Student: The target is mycothiol acetyltransferase from Thermaceae: MQIVSGRARLTAEEVIDLYDASGWGRRSDYLPESIGKALANTQILIQARLNHRLIGLLRAFSDGVLTTHLSEILVHPAFRGQGVGTALMRALLSQHPITALYVDSFPENQRFFEKFGLRRRDLLRSMSASGYEWKEALSSIGGPLKAP

The starting antibody Fv, with heavy (HC) and light (LC) chains each numbered sequentially, is: VH: EVQLQESGPSLVKPSQTLSLTCSVTGDSVTRGRWSWIRKFPGNKLEYMGYIDRFGKTLYHPSLKSRISITRDTSKNQHYLQLSSVTTEDTATYYCANQDFDYWGEGTLVTVSA VL: DIVLTQSPATLSVTPGDSVSLSCRASQSVSWWFHWYQQKSHESPRLLIKYTEFRESGIPSRFSGSGSGTDFTLSINSVETEDFGMYFCQQSYGDPLTFGGGTKLEIK

The predicted pose of the binder on its target:
Amino acid sequence: MQIVSGRARLTAEEVIDLYDASGWGRRSDYLPESIGKALANTQILIQARLNHRLIGLLRAFSDGVLTTHLSEILVHPAFRGQGVGTALMRALLSQHPITALYVDSFPENQRFFEKFGLRRRDLLRSMSASGYEWKEALSSIGGPLKAP
Amino acid sequence: EVQLQESGPSLVKPSQTLSLTCSVTGDSVTRGRWSWIRKFPGNKLEYMGYIDRFGKTLYHPSLKSRISITRDTSKNQHYLQLSSVTTEDTATYYCANQDFDYWGEGTLVTVSA
Amino acid sequence: DIVLTQSPATLSVTPGDSVSLSCRASQSVSWWFHWYQQKSHESPRLLIKYTEFRESGIPSRFSGSGSGTDFTLSINSVETEDFGMYFCQQSYGDPLTFGGGTKLEIK
């Protein structure tokens, strides 16, 4: 298993495949061009590879001073339980400036993140809207801002 | 250990709605995709559809007008509804987890007048 | 739909024989290809996931190979417990599809 930092050889199609394998939609839910743009605009990408196959990905955003936000860490289901997620996290923590570190975790992943010093913050609530929900909220407040 | 168990009626009349429950233990129905598969007389398997962790569904195109997959996270169950059934819907119905390494025991549903 | 064609439809063998079951996809499914065993009155049992990776608890006499459109399940030294139906399945395209099955039976 090889850990590779950055976008070298990473394709939108490989990322879409990993999302699909992880239960994050199906391949048909994604446009390769859109995913490619997302990857180009992501500052921290860390890949796990085996025999040229993408078997894990960590995506994060950092200002290098105040905060680092882990967007997702994914391990291909065929390779779970083999230390891939730990290797991705170690690369993040060792290769980037120390800041506050944040992730929105599903309950089943809480213990994994605790191994790296993250802890549940009972005083905080995670708040989000899907793109559809964002559009609906905009409509509720009178729609897009109109030119005078 | 993950366990899945289908439940529901074994006999349904034509034109009615078939309703089945999959009860899950050892995992959460909010983790990954949860699927329904059926096996026809003659050993043909058909993937029917899933509900994913975000509540989004995907259905086999031939069933899209008649199928609904939903869940109840508080009961850790997911559900299949298949409307306007005919005798061609007679099959053994299975639920399965995302990776298809855990399947329910299956339940035979016969559609007859 | 991606059609999976299994061959042969029936394979009659003596315990101890080594056999190969074939499955061909109508278009590439990359390595997202899986094999299941189903015995009478049982649920399908996942044998091989992602072309070549044995599921936990599956004996080492089972192996998978192939890529793209052509896939093979091999059973080295068939045992009496191995008789039953074998299905291939792809998870690359929507809808997910299964092959028609190969019956492995005692000669």
């Amino acid at each position: 298993m090889q850990i590779v930092s950055g976008r070298a050889r990473l394709t939108a199609e490989e990322v879409i495949d990993l999302y699909d394998a992880s239960g994050w939609g199906r391949r048909s839910d994604y446009l390769p061009e859109s995913i490619g743009k997302a990857l180009a605009n992501t500052q921290i990408l860390i890949q796990a590879r085996l025999n040229h196959r993408l078997i894990g990905l960590l995506r994060a955003f950092s200002d290098g001073v105040l905060t680092t936000h882990l967007s997702e860490i994914l391990v291909h289901p065929a390779f779970r339980g083999q230390g891939v997620g730990t290797a991705l996290m170690r690369a993040l923590l060792s290769q980037h400036p120390i800041t506050a570190l944040y992730v929105d975790s599903f309950p089943e992943n809480q213990r994994f993140f605790e191994k790296f010093g993250l802890r549940r913050r009972d005083l905080l609530r995670s708040m989000s809207a899907s793109g559809y929900e964002w559009k609906e909220a905009l409509s509720s407040i009178g729609g897009p801002l109109k030119a005078p | 250990e993950v366990q899945l168990q289908e439940s529901g009626p074994s006999l349904v009349k034509p034109s009615q709605t078939l309703s089945l429950t999959c009860s899950v233990t050892g995992d959460s129905v909010t983790r990954g995709r949860w699927s329904w598969i059926r096996k026809f007389p003659g050993n043909k398997l058909e993937y029917m559809g899933y509900i994913d962790r975000f509540g989004k569904t995907l259905y086999h195109p031939s069933l899209k007008s008649r199928i609904s997959i939903t869940r109840d996270t508080s009961k850790n169950q997911h559900y299949l509804q298949l409307s306007s059934v005919t005798t061609e819907d007679t099959a053994t119905y299975y639920c399965a987890n995302q990776d298809f390494d855990y399947w329910g025991e299956g339940t035979l549903v016969t559609v007859s007048a | 739909d991606i059609v999976l064609t299994q061959s042969p439809a029936t394979l009659s063998v003596t315990p101890g024989d080594s056999v190969s079951l074939s499955c061909r996809a109508s278009q590439s499914v990359s390595w997202w290809f899986h094999w299941y065993q189903q015995k009478s009155h049982e649920s399908p049992r996942l044998l091989i996931k992602y072309t070549e990776f044995r599921e936990s608890g599956i004996p080492s006499r089972f192996s998978g190979s192939g890529s793209g459109t052509d896939f093979t399940l091999s059973i080295n030294s068939v045992e009496t417990e191995d008789f039953g139906m074998y299905f291939c399945q792809q998870s690359y395209g929507d809808p997910l599809t299964f092959g028609g099955g190969t019956k492995l039976e005692i000669k």

Tutor: All structures and effects here are predictions, with no experimental confirmation.

Student: Would you keep HC R33H or drop it?

Tutor: Drop it; predicted binding suffers badly. HC R33 forms a salt bridge with target D20 and hydrogen bonds to the D20 and G25 backbones. Histidine, shorter and mostly neutral, probably cannot replace these, and the complex becomes uncertain.

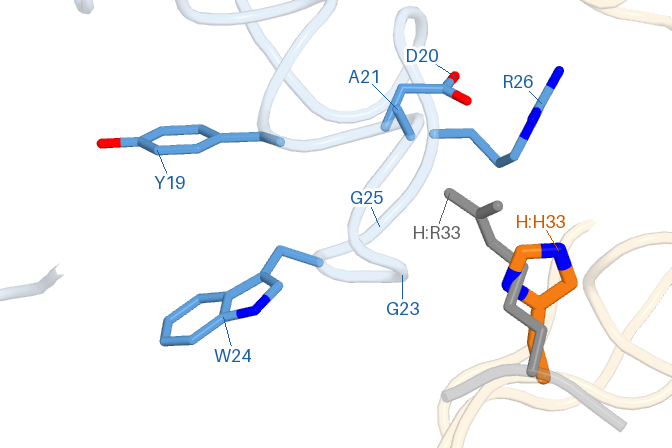
HC R33H near target D20, G25 and R26, with the old side chain gray, the new orange and target residues blue. These views use one predicted model apiece and draw its polar contacts as dashes; the text follows the consensus of the predictions, so the two can differ.

Student: Would HC D99S + LC S91R be preferred over the template, our best design so far?

Tutor: No, the template is predicted to bind better. HC D99 only grazes target P77 and R80, while LC S91 makes a backbone hydrogen bond to target R26. Another arginine there might be repelled, but this candidate cannot be placed reliably.

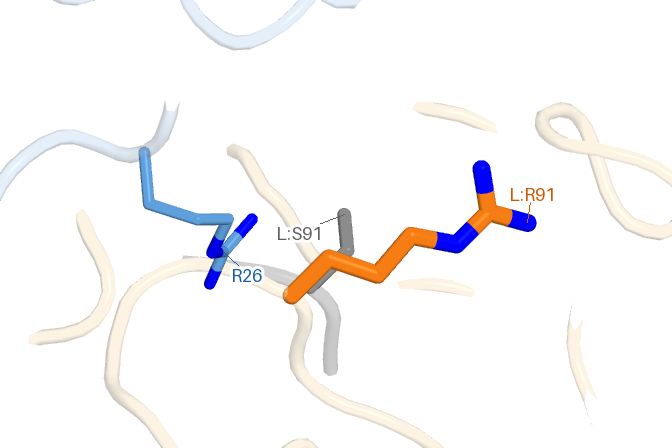
LC S91R beside target R26.

Student: Should we anticipate weaker binding from HC R33H + LC Y92Q?

Tutor: Yes, far weaker binding is anticipated, with no dependable pose. The candidate gives up HC R33 and the tyrosine ring lying against target R27. HC R33H alone could account for this.

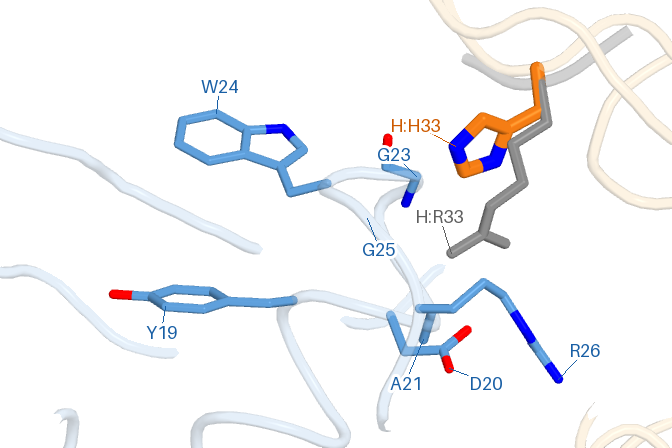
HC R33H, laid onto the earlier design's pose, near target D20 and G25.

Student: Does HC Y50I compromise binding?

Tutor: Yes, severely, in the prediction. This CDR-H2 tyrosine rests against target R26, and with isoleucine the docking is unclear. A flat aromatic face probably suits arginine better than a branched chain does.

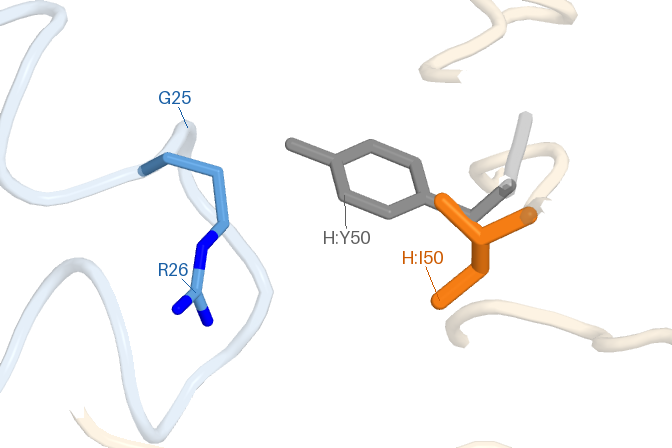
HC Y50I near target G25 and R26.

Student: Does HC Q98F + HC D99M + LC S91D make a weaker binder?

Tutor: Yes, a much weaker one is predicted. The template's HC Q98 hydrogen bonds to the target A21 backbone, and LC S91 to target R26. With no trustworthy pose for the candidate, no single mutation can be blamed.

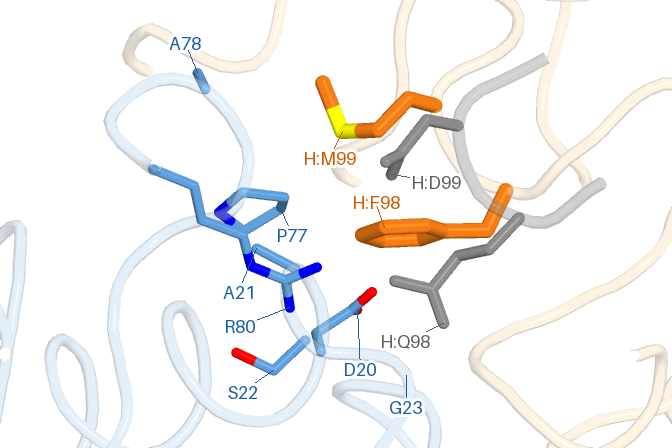
HC Q98F + HC D99M near target A21, P77 and R80.

Student: Is LC Y92W an improvement?

Tutor: Yes, a predicted improvement, so it enters the template. This CDR-L3 position still lies against target R27, and its backbone now hydrogen bonds to both R26 and R27. The broader ring may cover the arginine better, outweighing the loss of tyrosine's hydrogen bond and of LC E52's salt bridge to target R53.

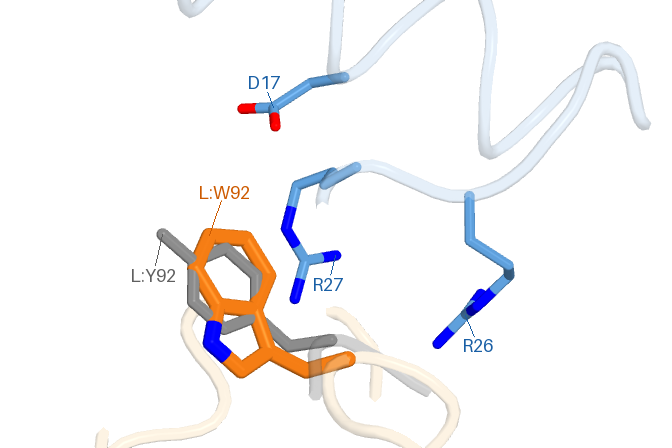
LC Y92W beside target R26 and R27.

Student: Keep or drop HC L58M + HC D99M?

Tutor: Keep both in the template; predicted binding improves. In CDR-H3, HC 99 trades a salt bridge with target R80 for nonpolar contact with P77 and A78. HC F54 also meets target W24, and LC K49 reaches target A78. HC 58 has no steady contact before or after, though the two mutations' effects cannot be separated.

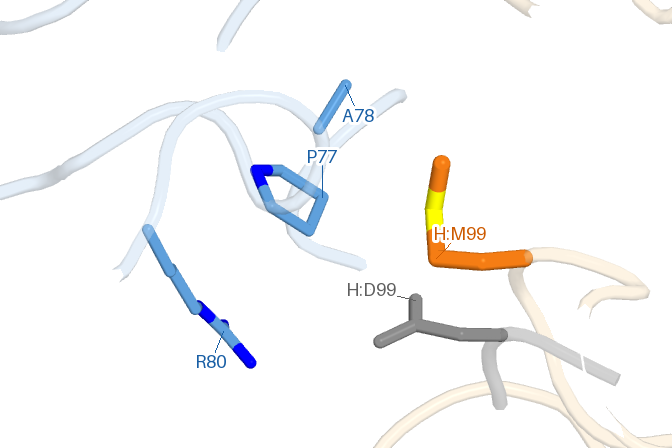
HC D99M near target P77, A78 and R80.

Student: Would LC T51S be preferred over the template?

Tutor: No, the template is predicted to bind far better. Neither residue consistently touches the target, so contacts don't explain it. Threonine may help shape CDR-L2.

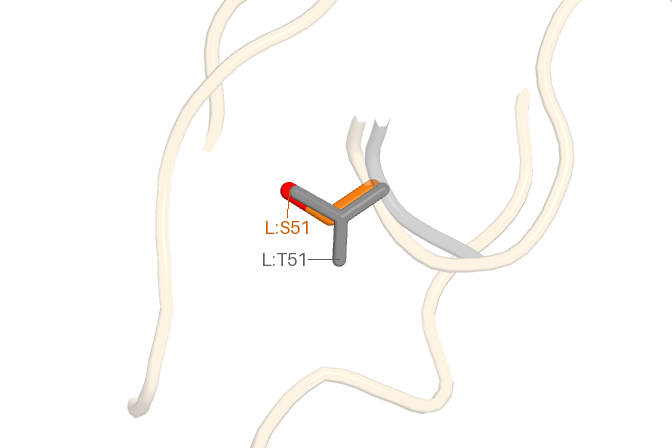
LC T51S, with no target residue close enough to draw.

Student: Would you expect HC Q98L + LC F33L to bind less well?

Tutor: No, better binding is expected, and both join the template. HC 98 loses its hydrogen bond to target A21, and neither leucine makes steady contact. However, HC R53 regains target F106 and E108, while HC M99 shifts from target P77 and A78 to S22. The benefit may be indirect, through loop positioning.

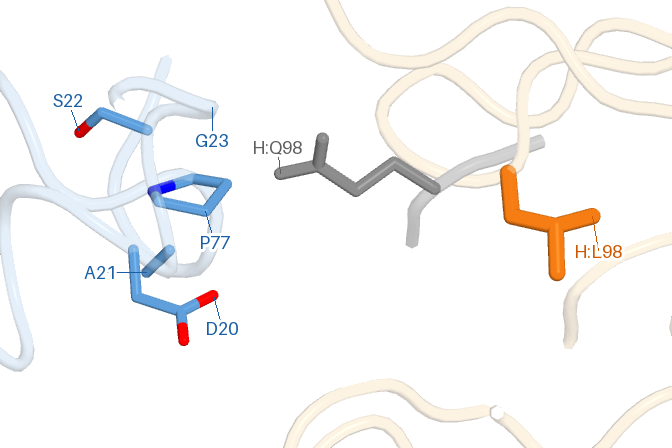
HC Q98L near target A21, S22 and P77.

Student: Does HC S28R + LC Y50H + LC D94E compromise binding?

Tutor: Yes, heavily, by prediction, and the pose is unresolved. HC S28 has no steady contact, LC Y50 covers target H76, P77 and A78, and LC D94 pairs with target R26. A smaller, more polar ring may cover that patch poorly, but no mutation is isolated.

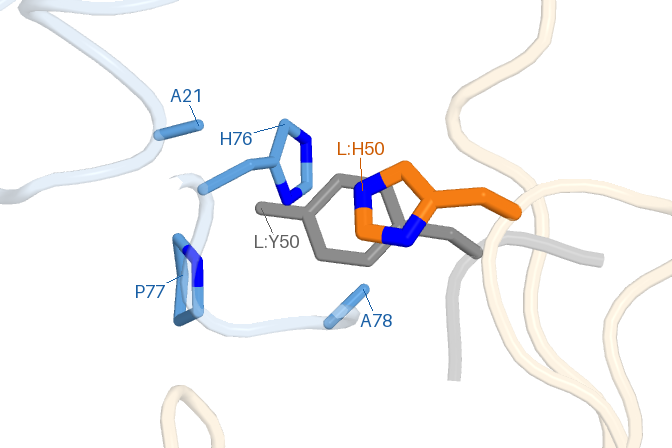
LC Y50H near target H76, P77 and A78.

Student: Is HC F100N + LC E52I + LC D94Q a weaker binder?

Tutor: Yes, far weaker as modelled, with no reliable placement. It removes a ring lying against target R80 and the acids paired with target R53 and R26. Which loss matters most is unclear.

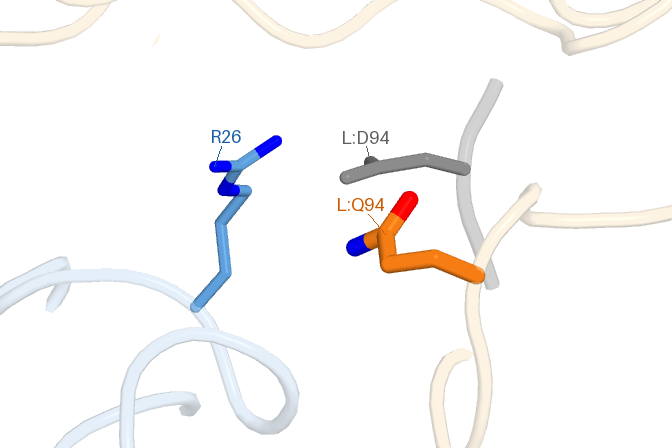
LC D94Q beside target R26.

Student: Does HC R31D + HC Y50F + LC Y50F improve binding?

Tutor: Yes, the prediction improves, and this becomes the template. HC 31 goes from resting against target E108 to a backbone hydrogen bond with it, and HC T30 bonds to E108 too. HC F50 stays on target R26, while LC F50 adds target A21 to H76, P77 and A78. Both hydroxyls seem dispensable, though credit belongs to the set.

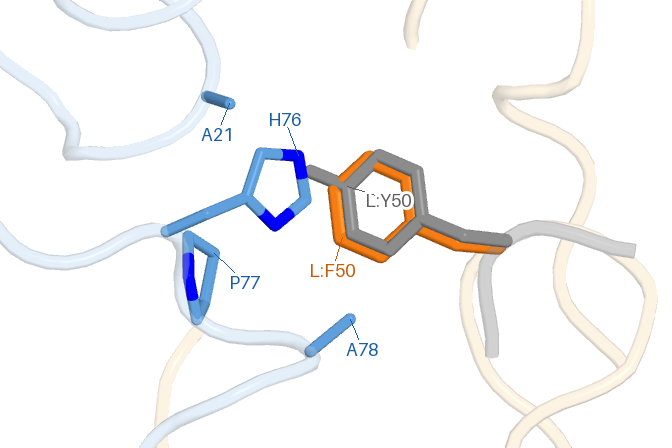
LC Y50F near target A21, H76, P77 and A78.

Student: Would you keep LC D94N?

Tutor: Either way; predicted binding hardly shifts, so the template stays. Hydrogen bonds to target R26 and S28 replace the R26 salt bridge, apparently making up for the charge.

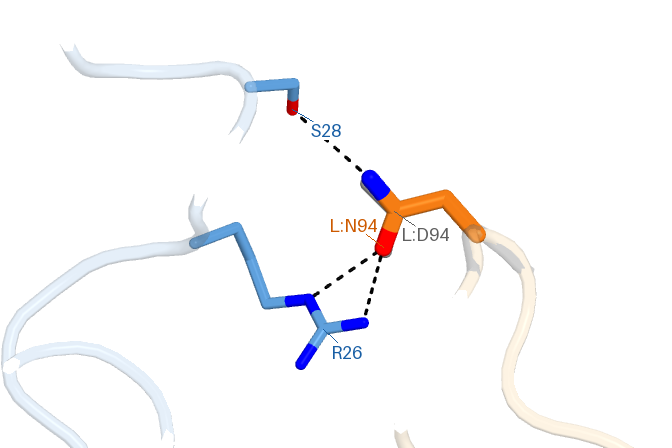
LC D94N beside target R26 and S28.

Student: Would HC R33T + HC F100L be preferred?

Tutor: No, the template is far ahead in predicted binding. Threonine only brushes target G23, losing arginine's bonds to D20 and G25, and leucine has no steady hold on target R80. The hydrogen bonds to target E108 vanish too. This fits a need for arginine at HC 33, though both mutations may contribute.

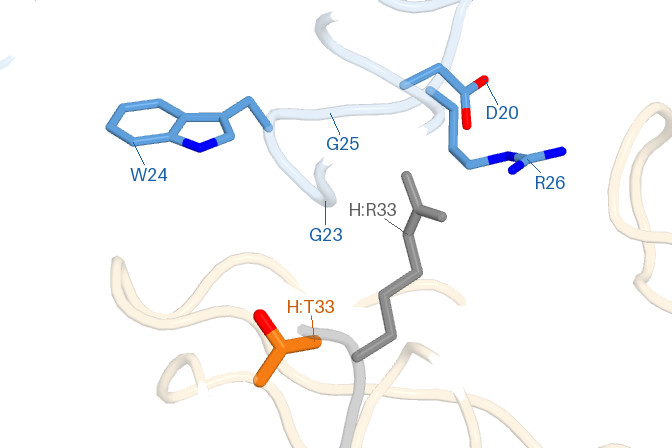
HC R33T near target D20, G23 and G25.

Student: Should we anticipate weaker binding from HC R53K?

Tutor: No, comparable binding is anticipated, and the template is unchanged. Lysine loses the salt bridge to target E108 but keeps F106 and adds W24. Laying a long side chain against these rings may be enough.

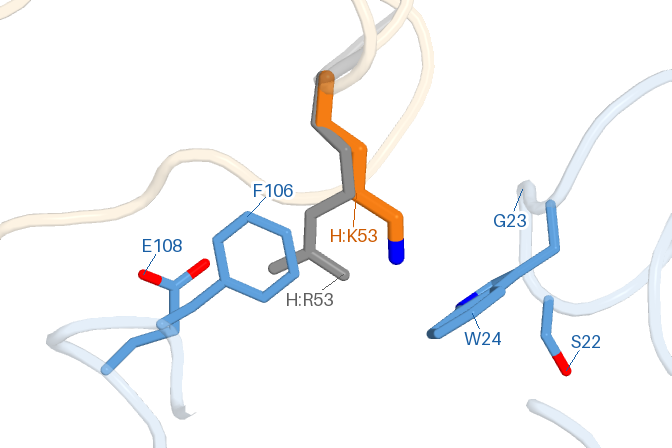
HC R53K near target W24, F106 and E108.

Student: Does LC S91E + LC W92E + LC D94T compromise binding?

Tutor: Yes, predicted binding falls sharply. LC E92 gains a salt bridge to target R27 but loses the ring's packing, LC E91 sits near the like-charged target D20, and LC T94 offers target R26 only a hydrogen bond. Repulsion and lost packing plausibly outweigh the new charge pair.

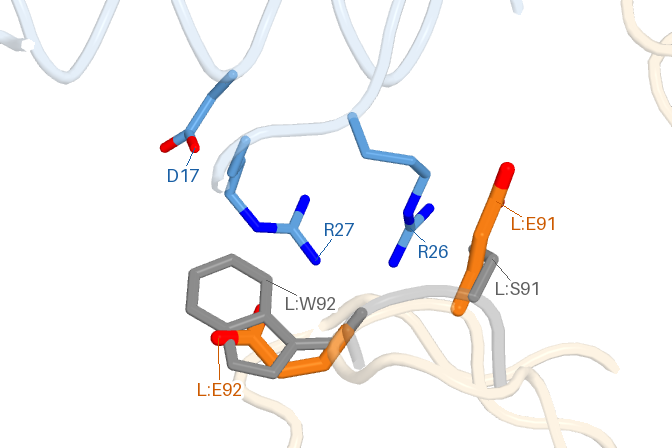
LC W92E + LC S91E near target D17, R26 and R27.

Student: Does HC D31R + HC M99D + LC W92Y weaken the binder?

Tutor: Yes, greatly, according to the prediction. All three restore starting residues. HC 30 and 31 lose their hydrogen bonds to target E108, HC 99 leaves target S22 for a backbone bond with R80, and LC 92 keeps target R27 but loses its backbone bond to R26. Together these support the earlier substitutions without ranking them.

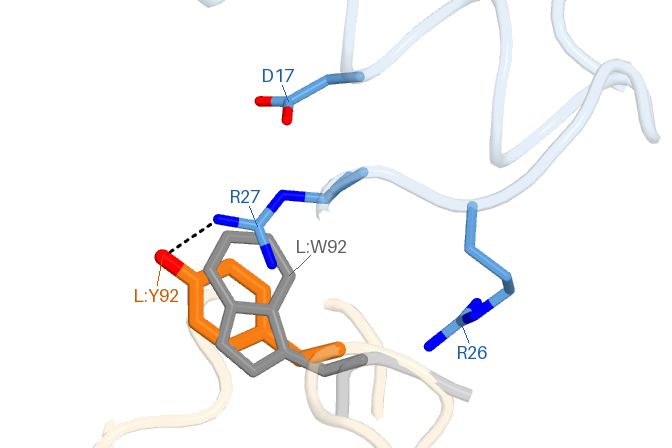
LC W92Y near target R26 and R27.

Student: Which design is best overall?

Tutor: The template carrying HC R31D + Y50F + L58M + Q98L + D99M and LC F33L + Y50F + Y92W. It has a confident modelled interface and is predicted to bind far better than the start: VH: EVQLQESGPSLVKPSQTLSLTCSVTGDSVTDGRWSWIRKFPGNKLEYMGFIDRFGKTMYHPSLKSRISITRDTSKNQHYLQLSSVTTEDTATYYCANLMFDYWGEGTLVTVSA VL: DIVLTQSPATLSVTPGDSVSLSCRASQSVSWWLHWYQQKSHESPRLLIKFTEFRESGIPSRFSGSGSGTDFTLSINSVETEDFGMYFCQQSWGDPLTFGGGTKLEIK

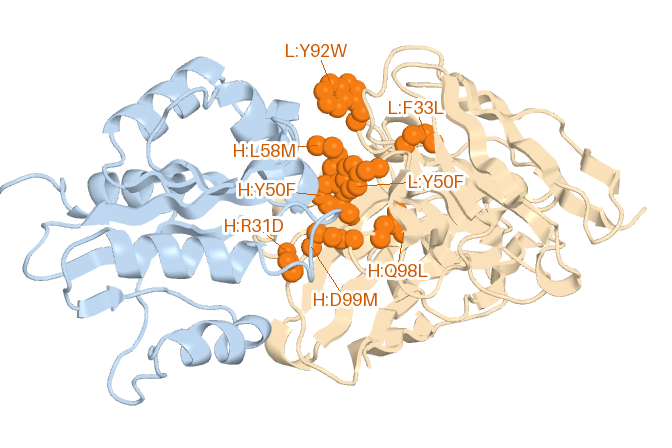
The final complex, with target pale blue, binder pale orange and side chains that differ from the start as orange spheres.

Student: What does this target want from a binder?

Tutor: The predictions favor arginine at HC 33 for target D20 and G25, an aromatic ring at HC 50 against target R26, and tryptophan at LC 92 against target R27. The best design also has phenylalanine at LC 50 over target H76 to A78 and at HC 100 against target R80, methionine at HC 99, and HC T30 and D31 bonding to target E108, though these are never changed alone.

Some salt bridges look negotiable: LC 94 accepts aspartate or asparagine, and HC 53 arginine or lysine. The predictions argue against shortening HC R33, removing the rings that face target arginines, and probably charging LC 91. They also favor leaving LC T51 alone, although it makes no steady contact.